The target is a rhodanese-like domain-containing protein from Gammaproteobacteria. Its site is a patch of helices and loops that mixes hydrophobic and charged side chains.

Target sequence: MIRLRTAVSTAFAMATALLLVQAASTAEAPQERLEAEDRWAKTLRIVRETFPDVPQLSTERLAEALEADADVVLLDARSKEEFETSHLQGAVRATSIRSAREALKEHGKKSMVVVYCSVGYRSSRLAQKLRATGVENVFNLEGSLFKWANEGRPVYRASEQVRTVHPFDEDWGDLLDRALWSNPP

Starting minibinder, 66 residues: SLQELLEAIKGMNSDEVVEFAKKIIEKYGLTKEQAKDLVFTLRFYYLMNGGDTTPLKEFAEKIEKQ

Predicted starting complex, target first:
């Protein structure tokens, strides 16, 4: 009895100390966080400079619009495999002008069209093409699905809320929090 | 500028673009950070347009080790 109580108390103290060391180590890795922030800034700059005429909509503004039940059409410009892993609620996959216009067929000109992909490049390209055809109320989701998911915002597989996102590839997947990867290494 | 870079690499595969990047780094005396930015931009472009990024990834690793 006494030996078991002493051993249990020691194990709890060691487990608590281990958790504090892990938390401190995470908090003391600012270089990796700064490098991730730098890669995000570079990625967003490349998107903005490649597609300067495409309006960029923040994840916060999209979340506000969805919460307000605004008339938003969500177009997912990713591959089928990426979309089927998880996507924004109610999103329609559209990777071409033709499929995008088909998705917009039943919506008025006042509908807010938000195109997203993993980080905003493919979706800004589609948004640019749509705007060139006369679709005026078209936005890219800045930072797209990776930024949305990193912020703890909901993603879905069909009607089920899920936690994970397809990381696109092993290189740019690092912009997505590793805990959210659908196929962790 | 980014647009000038993208125009200059038009039609190159990623092996050719590595050789181009080496010439730019040498010609203009780019710093390690500038070279990393150049190669990061090129990797992103080829990835997003369905290109093979392996030569650019290997080159980026070499720059990092300098």
């Amino acid at each position: 009895m006494i030996r078991l109580r002493t051993a249990v108390s020691t194990a709890f103290a060691m487990a608590t100390a281990l958790l504090l060391v892990q938390a401190a180590s995470t908090a003391e890795a600012p270089q990796e966080r700064l490098e991730a922030e730098d890669r995000w800034a570079k990625t967003l700059r490349i998107v903005r400079e490649t597609f300067p005429d495409v309006p960029q909509l923040s994840t916060e503004r999209l979340a506000e619009a969805l919460e307000a039940d605004a008339d938003v059409v969500l177009l997912d410009a990713r591959s089928k495999e990426e979309f089927e892993t998880s996507h924004l609620q109610g999103a329609v996959r559209a990777t071409s002008i033709r499929s995008a216009r088909e998705a917009l067929k039943e919506h008025g000109k006042k509908s807010m069209v938000v195109v997203y992909c993993s980080v905003g490049y493919r979706s800004s390209r589609l948004a640019q093409k749509l705007r060139a055809t006369g679709v005026e109320n078209v936005f890219n989701l800045e930072g797209s699905l990776f930024k949305w998911a990193n912020e703890g915002r909901p993603v879905y597989r069909a009607s089920e809320q899920v936690r994970t996102v397809h990381p696109f590839d092993e290189d740019w997947g690092d912009l997505l929090d590793r805990a959210l990867w659908s196929n962790p290494p | 500028s980014l647009q000038e870079l993208l125009e200059a690499i038009k039609g190159m595969n990623s092996d050719e673009v590595v050789e181009f990047a080496k010439k730019i780094i040498e010609k203009y005396g780019l710093t390690k950070e500038q070279a990393k930015d150049l190669v990061f931009t090129l990797r992103f472009y080829y990835l997003m347009n369905g290109g093979d990024t392996t030569p650019l990834k290997e080159f980026a690793e070499k720059i990092e080790k300098q």

Structures and contacts here are computed rather than measured, as is each verdict on whether an edit strengthens, weakens or preserves binding.

The binder engages mainly through helix 3, whose F40 and F44 lie against target I46 and W172. Helix 1 reaches target E49, and helix 4 reaches target D171. Each variant is built on, and compared with, the best design so far, called the current lead.

## Variant 1: M48A

Following M48A, the target is predicted to be bound less well than by the starting design. Binder M48, in helix 3, rests against target Y121 and F168, and with alanine no reliable pose emerges. A methyl group is probably too short to reach these rings. M48 stays.

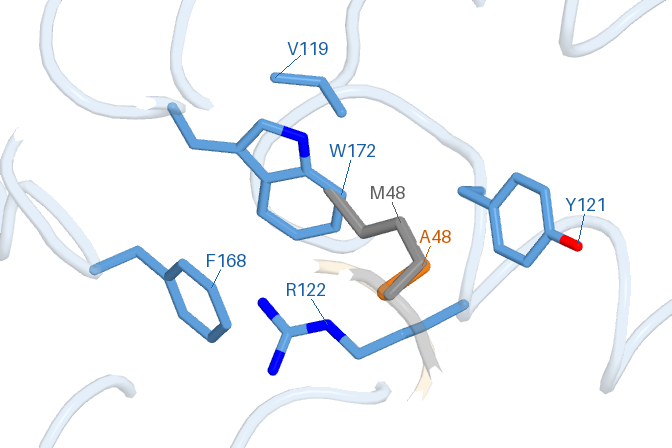
M48A near target Y121 and F168, with the old side chain gray, the new one orange and target residues blue. Each close-up shows one of several predicted models, with close polar atoms joined by dashes; the text counts only contacts that most of the models share.

## Variant 2: L47V

With L47V, the modelled complex seems more tightly bound. Valine keeps this helix 3 position against target F168 and W172 but drops leucine's contact with D169. The binder shifts, bringing its Q3 to target T50, with a hydrogen bond to that backbone, and its Y45 to target I46. The smaller side chain may let the binder settle better. This becomes the current lead.

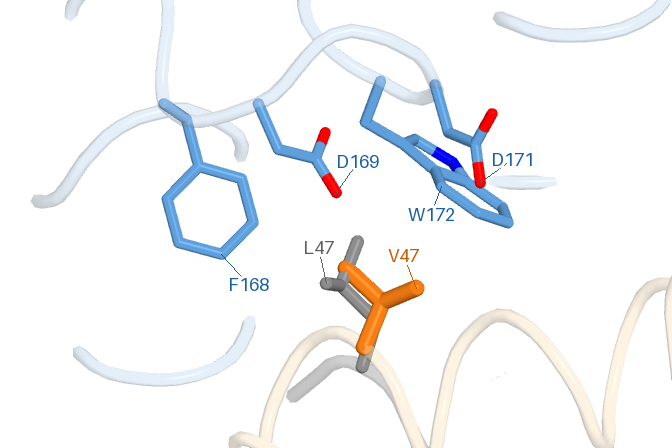
L47V beside target F168, D169 and W172.

## Variant 3: M48R+N49E

Predicted affinity after M48R+N49E is greatly reduced, and the binder cannot be placed with confidence. In the current lead, M48 touches target Y121, F168 and W172, while binder N49 hydrogen-bonds to target R125. Burying a charge among aromatic rings could be costly, as could disturbing the hydrogen bond. Both edits are dropped.

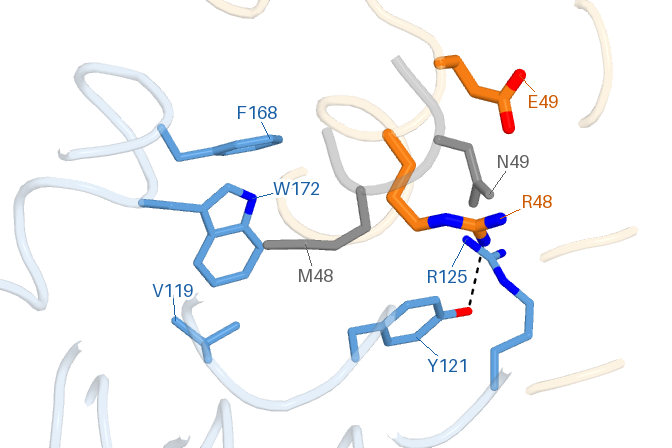
M48R+N49E with target Y121, R125, F168 and W172.

## Variant 4: L2A

With L2A in place, computed binding stays about level. In helix 1, leucine touches target I46 and E49, whereas alanine reaches only E49. Binder R43 also comes near the like charge of target R39. The leucine's bulk appears dispensable, but the current lead is unchanged.

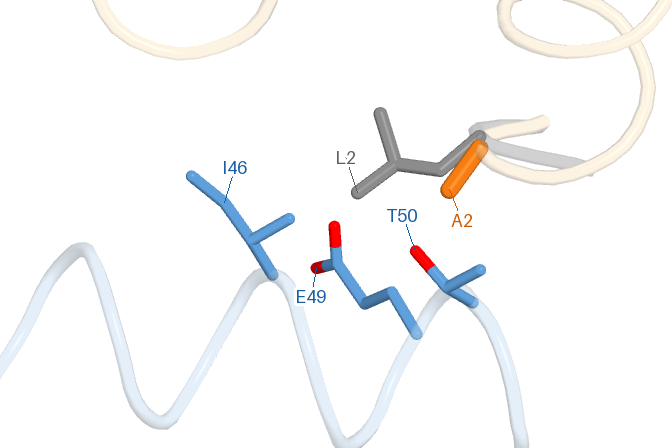
L2A beside target I46, E49 and T50.

## Variant 5: F40L+F44Y

Carrying F40L+F44Y, the binder is expected to interact far more weakly than the current lead. Its F40 lies against target R39, K42, I46 and W172, and its F44 nestles among target T43, I46, V47, V119, Y121 and W172. The variant has no dependable pose. Leucine offers less surface, and tyrosine brings a hydroxyl into largely nonpolar surroundings, so either could be responsible. Neither is kept.

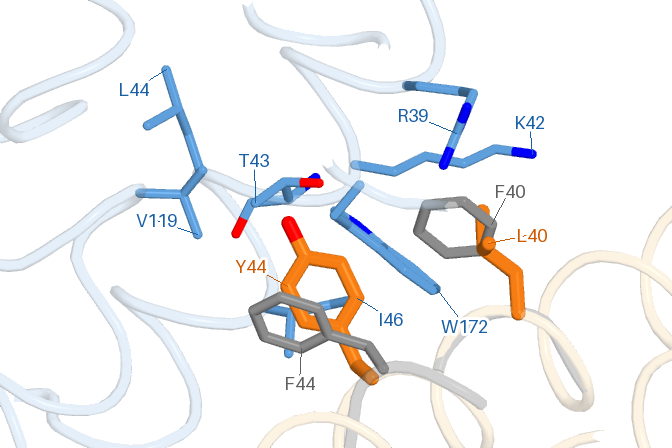
F40L+F44Y laid onto the earlier pose, with target K42, I46, V119 and W172.

## Variant 6: F40P+Y45F

For F40P+Y45F, the prediction is much weaker binding, with no trustworthy pose. Proline removes the ring at binder position 40 and may distort helix 3. Binder Y45, which touches target I46 and Y121, loses the hydroxyl available for its hydrogen bond to target T50. These effects cannot be separated, and the current lead stands.

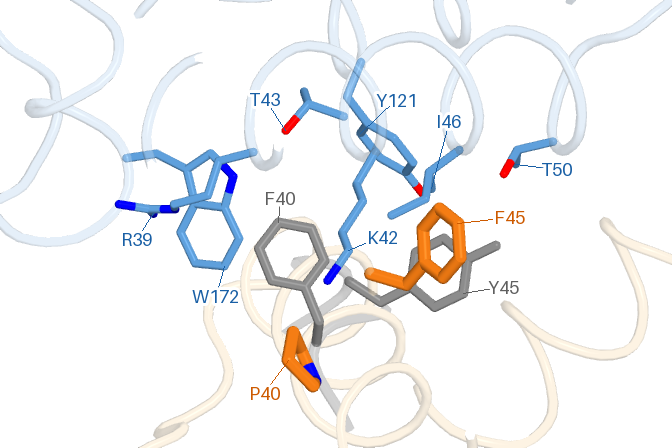
F40P+Y45F laid onto the earlier pose, with target I46, T50, Y121 and W172.

## Variant 7: R43K+Y45F

Following R43K+Y45F, the target is predicted to be bound less well. In helix 3, K43 still touches target W172 but lacks arginine's salt bridge to target D171. Binder F45 stays against target I46 and Y121 without the hydrogen bond to T50. Losing these polar links may outweigh new contacts from binder L2 to target L20 and T50, and from binder F20 to target A13. The pair is discarded.

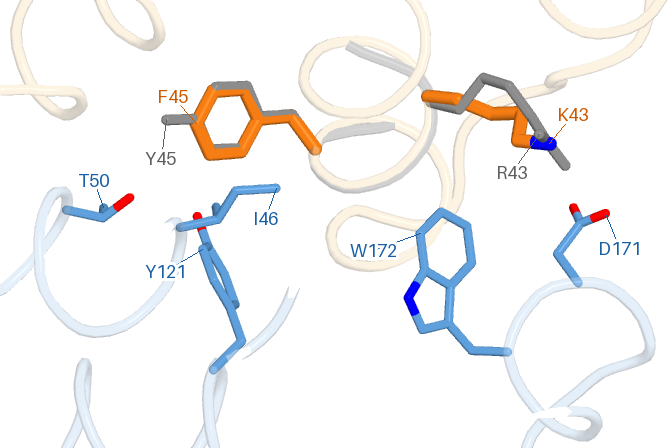
R43K+Y45F near target T50, D171 and W172, with the old binder laid onto the new pose.

## Variant 8: D37W+M48Y

With D37W+M48Y, the modelled complex seems far more loosely bound, and its geometry is uncertain. Tryptophan cannot form the salt bridge that D37, in helix 3, makes with target K42. Rigid tyrosine may also fit target Y121, F168 and W172 less well than flexible methionine. Neither edit carries forward.

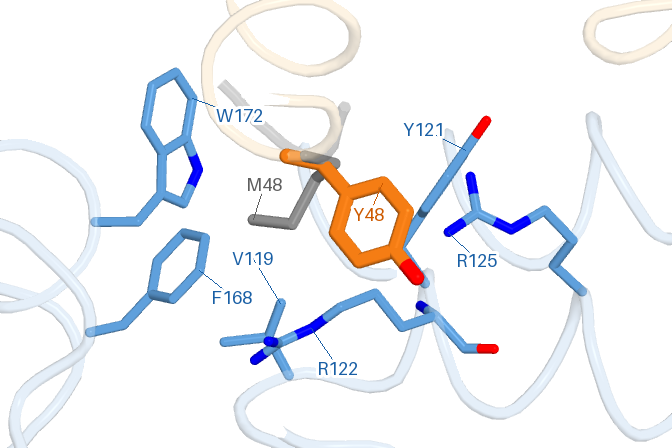
M48Y laid onto the earlier pose, with target Y121, F168 and W172.

## Variant 9: Y45I+V47K

Predicted affinity after Y45I+V47K is improved. Binder K47 keeps valine's contacts with target F168 and W172 and adds a salt bridge to D169. Lysine plausibly suits this spot by offering a hydrocarbon stem to the rings and a positive tip to the acid. Binder I45 retains target I46 but gives up Y121 and the hydrogen bond to T50.

The pose shifts: binder L2 meets target T50, the binder's M48 backbone hydrogen-bonds to target R125, and binder N49 hydrogen-bonds to target Y121. Neither edit can be credited alone, and both enter the current lead.

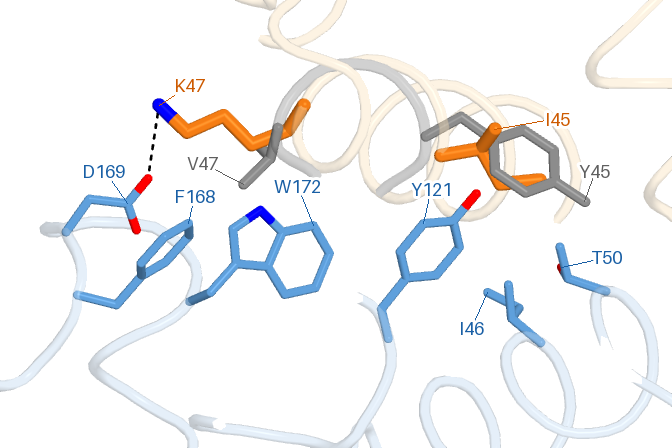
Y45I+V47K near target I46, F168 and D169, with the old binder laid onto the new pose.

## Variant 10: S1N+L2A

With S1N+L2A in place, computed binding rises. At the binder's N-terminus, serine grazes target E49 and P52, and asparagine only brushes E49. Binder A2 keeps contact with target I46 and a backbone hydrogen bond to E49, but loses leucine's packing against E49 and T50. The binder moves, and its I45 leaves target I46. These contacts do not explain the gain, and L2A alone was about neutral on an earlier lead. Both edits are kept.

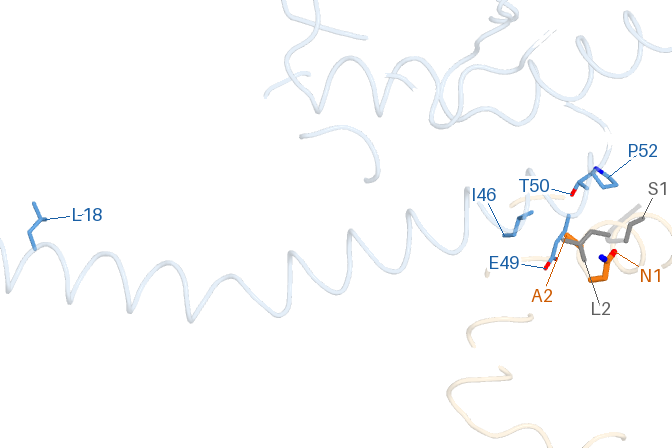
S1N+L2A with target I46, E49, T50 and P52.

## Variant 11: A2N+K57D

Carrying A2N+K57D, the binder forms a far weaker predicted interaction. In helix 4, K57 lies against target D171 and forms a salt bridge, whereas aspartate puts two negative charges together. This repulsion may outweigh what the shifted pose adds, including a hydrogen bond from binder N2 to target T50 and renewed contact between binder I45 and target I46. Neither edit is tested alone, and neither is kept.

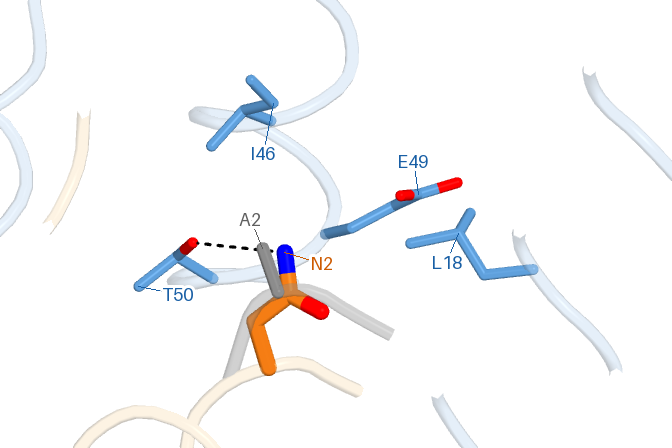
A2N near target E49 and T50, with the old binder laid onto the new pose.

## Variant 12: N1S+M48V

For N1S+M48V, the computed verdict is greatly weakened binding. Binder position 1 only skims target E49 either way. Binder V48 touches target Y121 and W172 but loses F168 and the backbone hydrogen bond to R125. Binder F40, F44 and N49 also lose their links to target W172, V47 and Y121, respectively. Short, branched valine may unsettle helix 3, though N1S could contribute. The current lead stands.

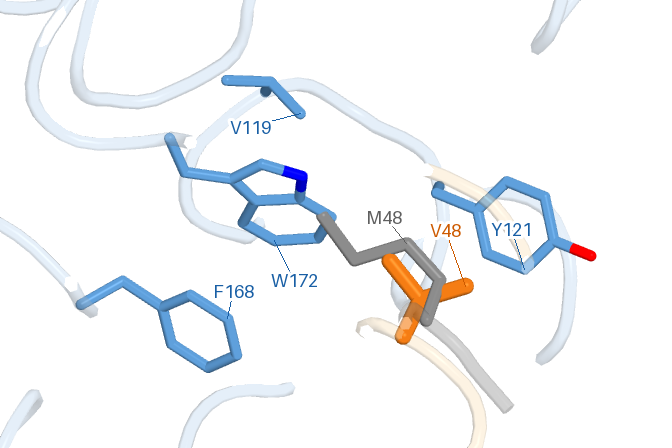
M48V among target V119, Y121, F168 and W172.

## Variant 13: N49T+K57R

Following N49T+K57R, the target is expected to be bound far less well. Binder N49 hydrogen-bonds to target Y121 and R125, while threonine makes no lasting contact. Binder R57 preserves the salt bridge to target D171 but not lysine's packing. Elsewhere, binder D37 gains contact with target K42, and binder F44 loses target V47. The missing hydrogen bonds are a likely, though unisolated, cause. Both edits are dropped.

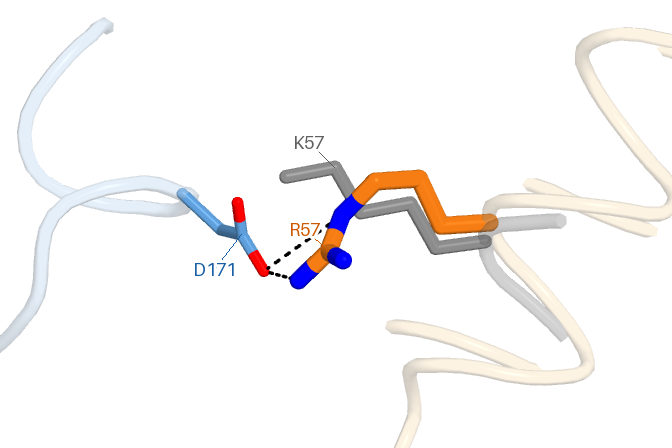
K57R beside target D171.

## Variant 14: D37K+F44I

With D37K+F44I, the modelled complex seems much looser, and no credible pose is found. In the current lead, D37 pairs with target R45, which lysine would tend to repel. Isoleucine probably cannot fill the space that binder F44 occupies between target I46, V119, Y121 and W172. Either could matter, and neither is retained.

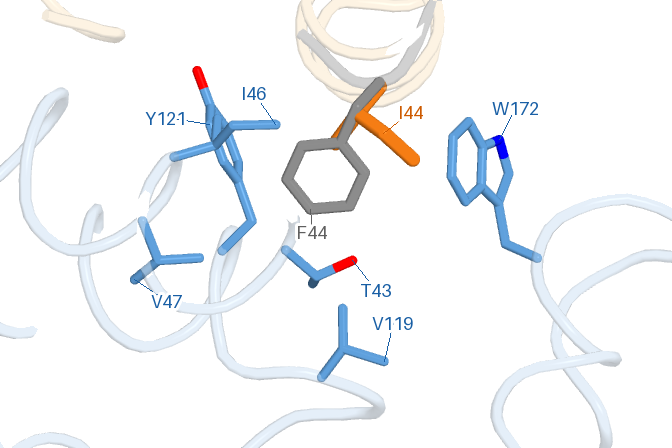
F44I laid onto the earlier pose, with target I46, V119, Y121 and W172.

## Variant 15: D37Q+M48Y

Predicted affinity after D37Q+M48Y is sharply reduced. Binder Q37 trades the salt bridge with target R45 for packing and a hydrogen bond with target K42. Binder Y48 keeps methionine's contacts and adds target V119 and R122. The lost charge or the bulkier ring may be to blame, but the contacts do not settle it. The current lead is unchanged.

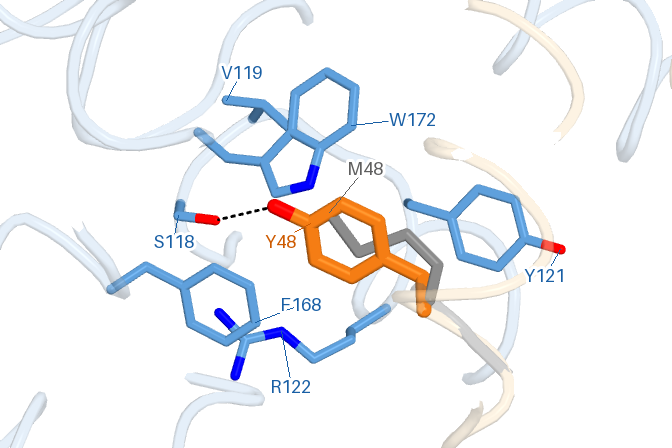
M48Y near target V119, Y121, R122 and F168, with the old binder laid onto the new pose.

## The resulting design

The best design is variant 10, which differs from the start by S1N+L2A+Y45I+L47K. It is predicted to bind far better than the start, with a confidently modelled interface.

Final sequence: NAQELLEAIKGMNSDEVVEFAKKIIEKYGLTKEQAKDLVFTLRFIYKMNGGDTTPLKEFAEKIEKQ

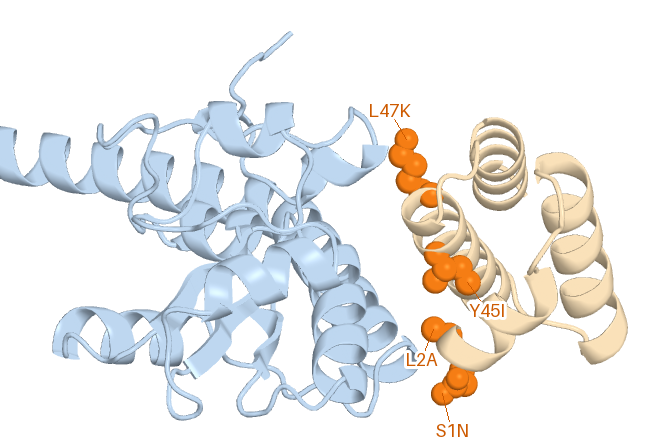
The whole final complex, with the target pale blue, the binder pale orange and side chains that differ from the start as orange spheres.

## What this target wants

The predictions favor a hydrophobic center on binder helix 3: phenylalanines at 40 and 44 against target I46 and W172, and a flexible methionine at 48 against target Y121 and F168. Around it they favor complementary polar groups, with binder D37 near target K42 or R45, binder K47 at target D169, binder K57 at target D171, and binder N49 hydrogen-bonding to target Y121 and R125. Binder R43 remains against target W172, while position 2 can be small and position 45 need not be aromatic, at least alongside K47.

The predictions disfavor trimming binder M48 to alanine. On the evidence of paired edits, they also argue against other replacements at 48, changing either central phenylalanine, removing the amide at 49, and neutralizing D37 or reversing the charge at 37 or 57.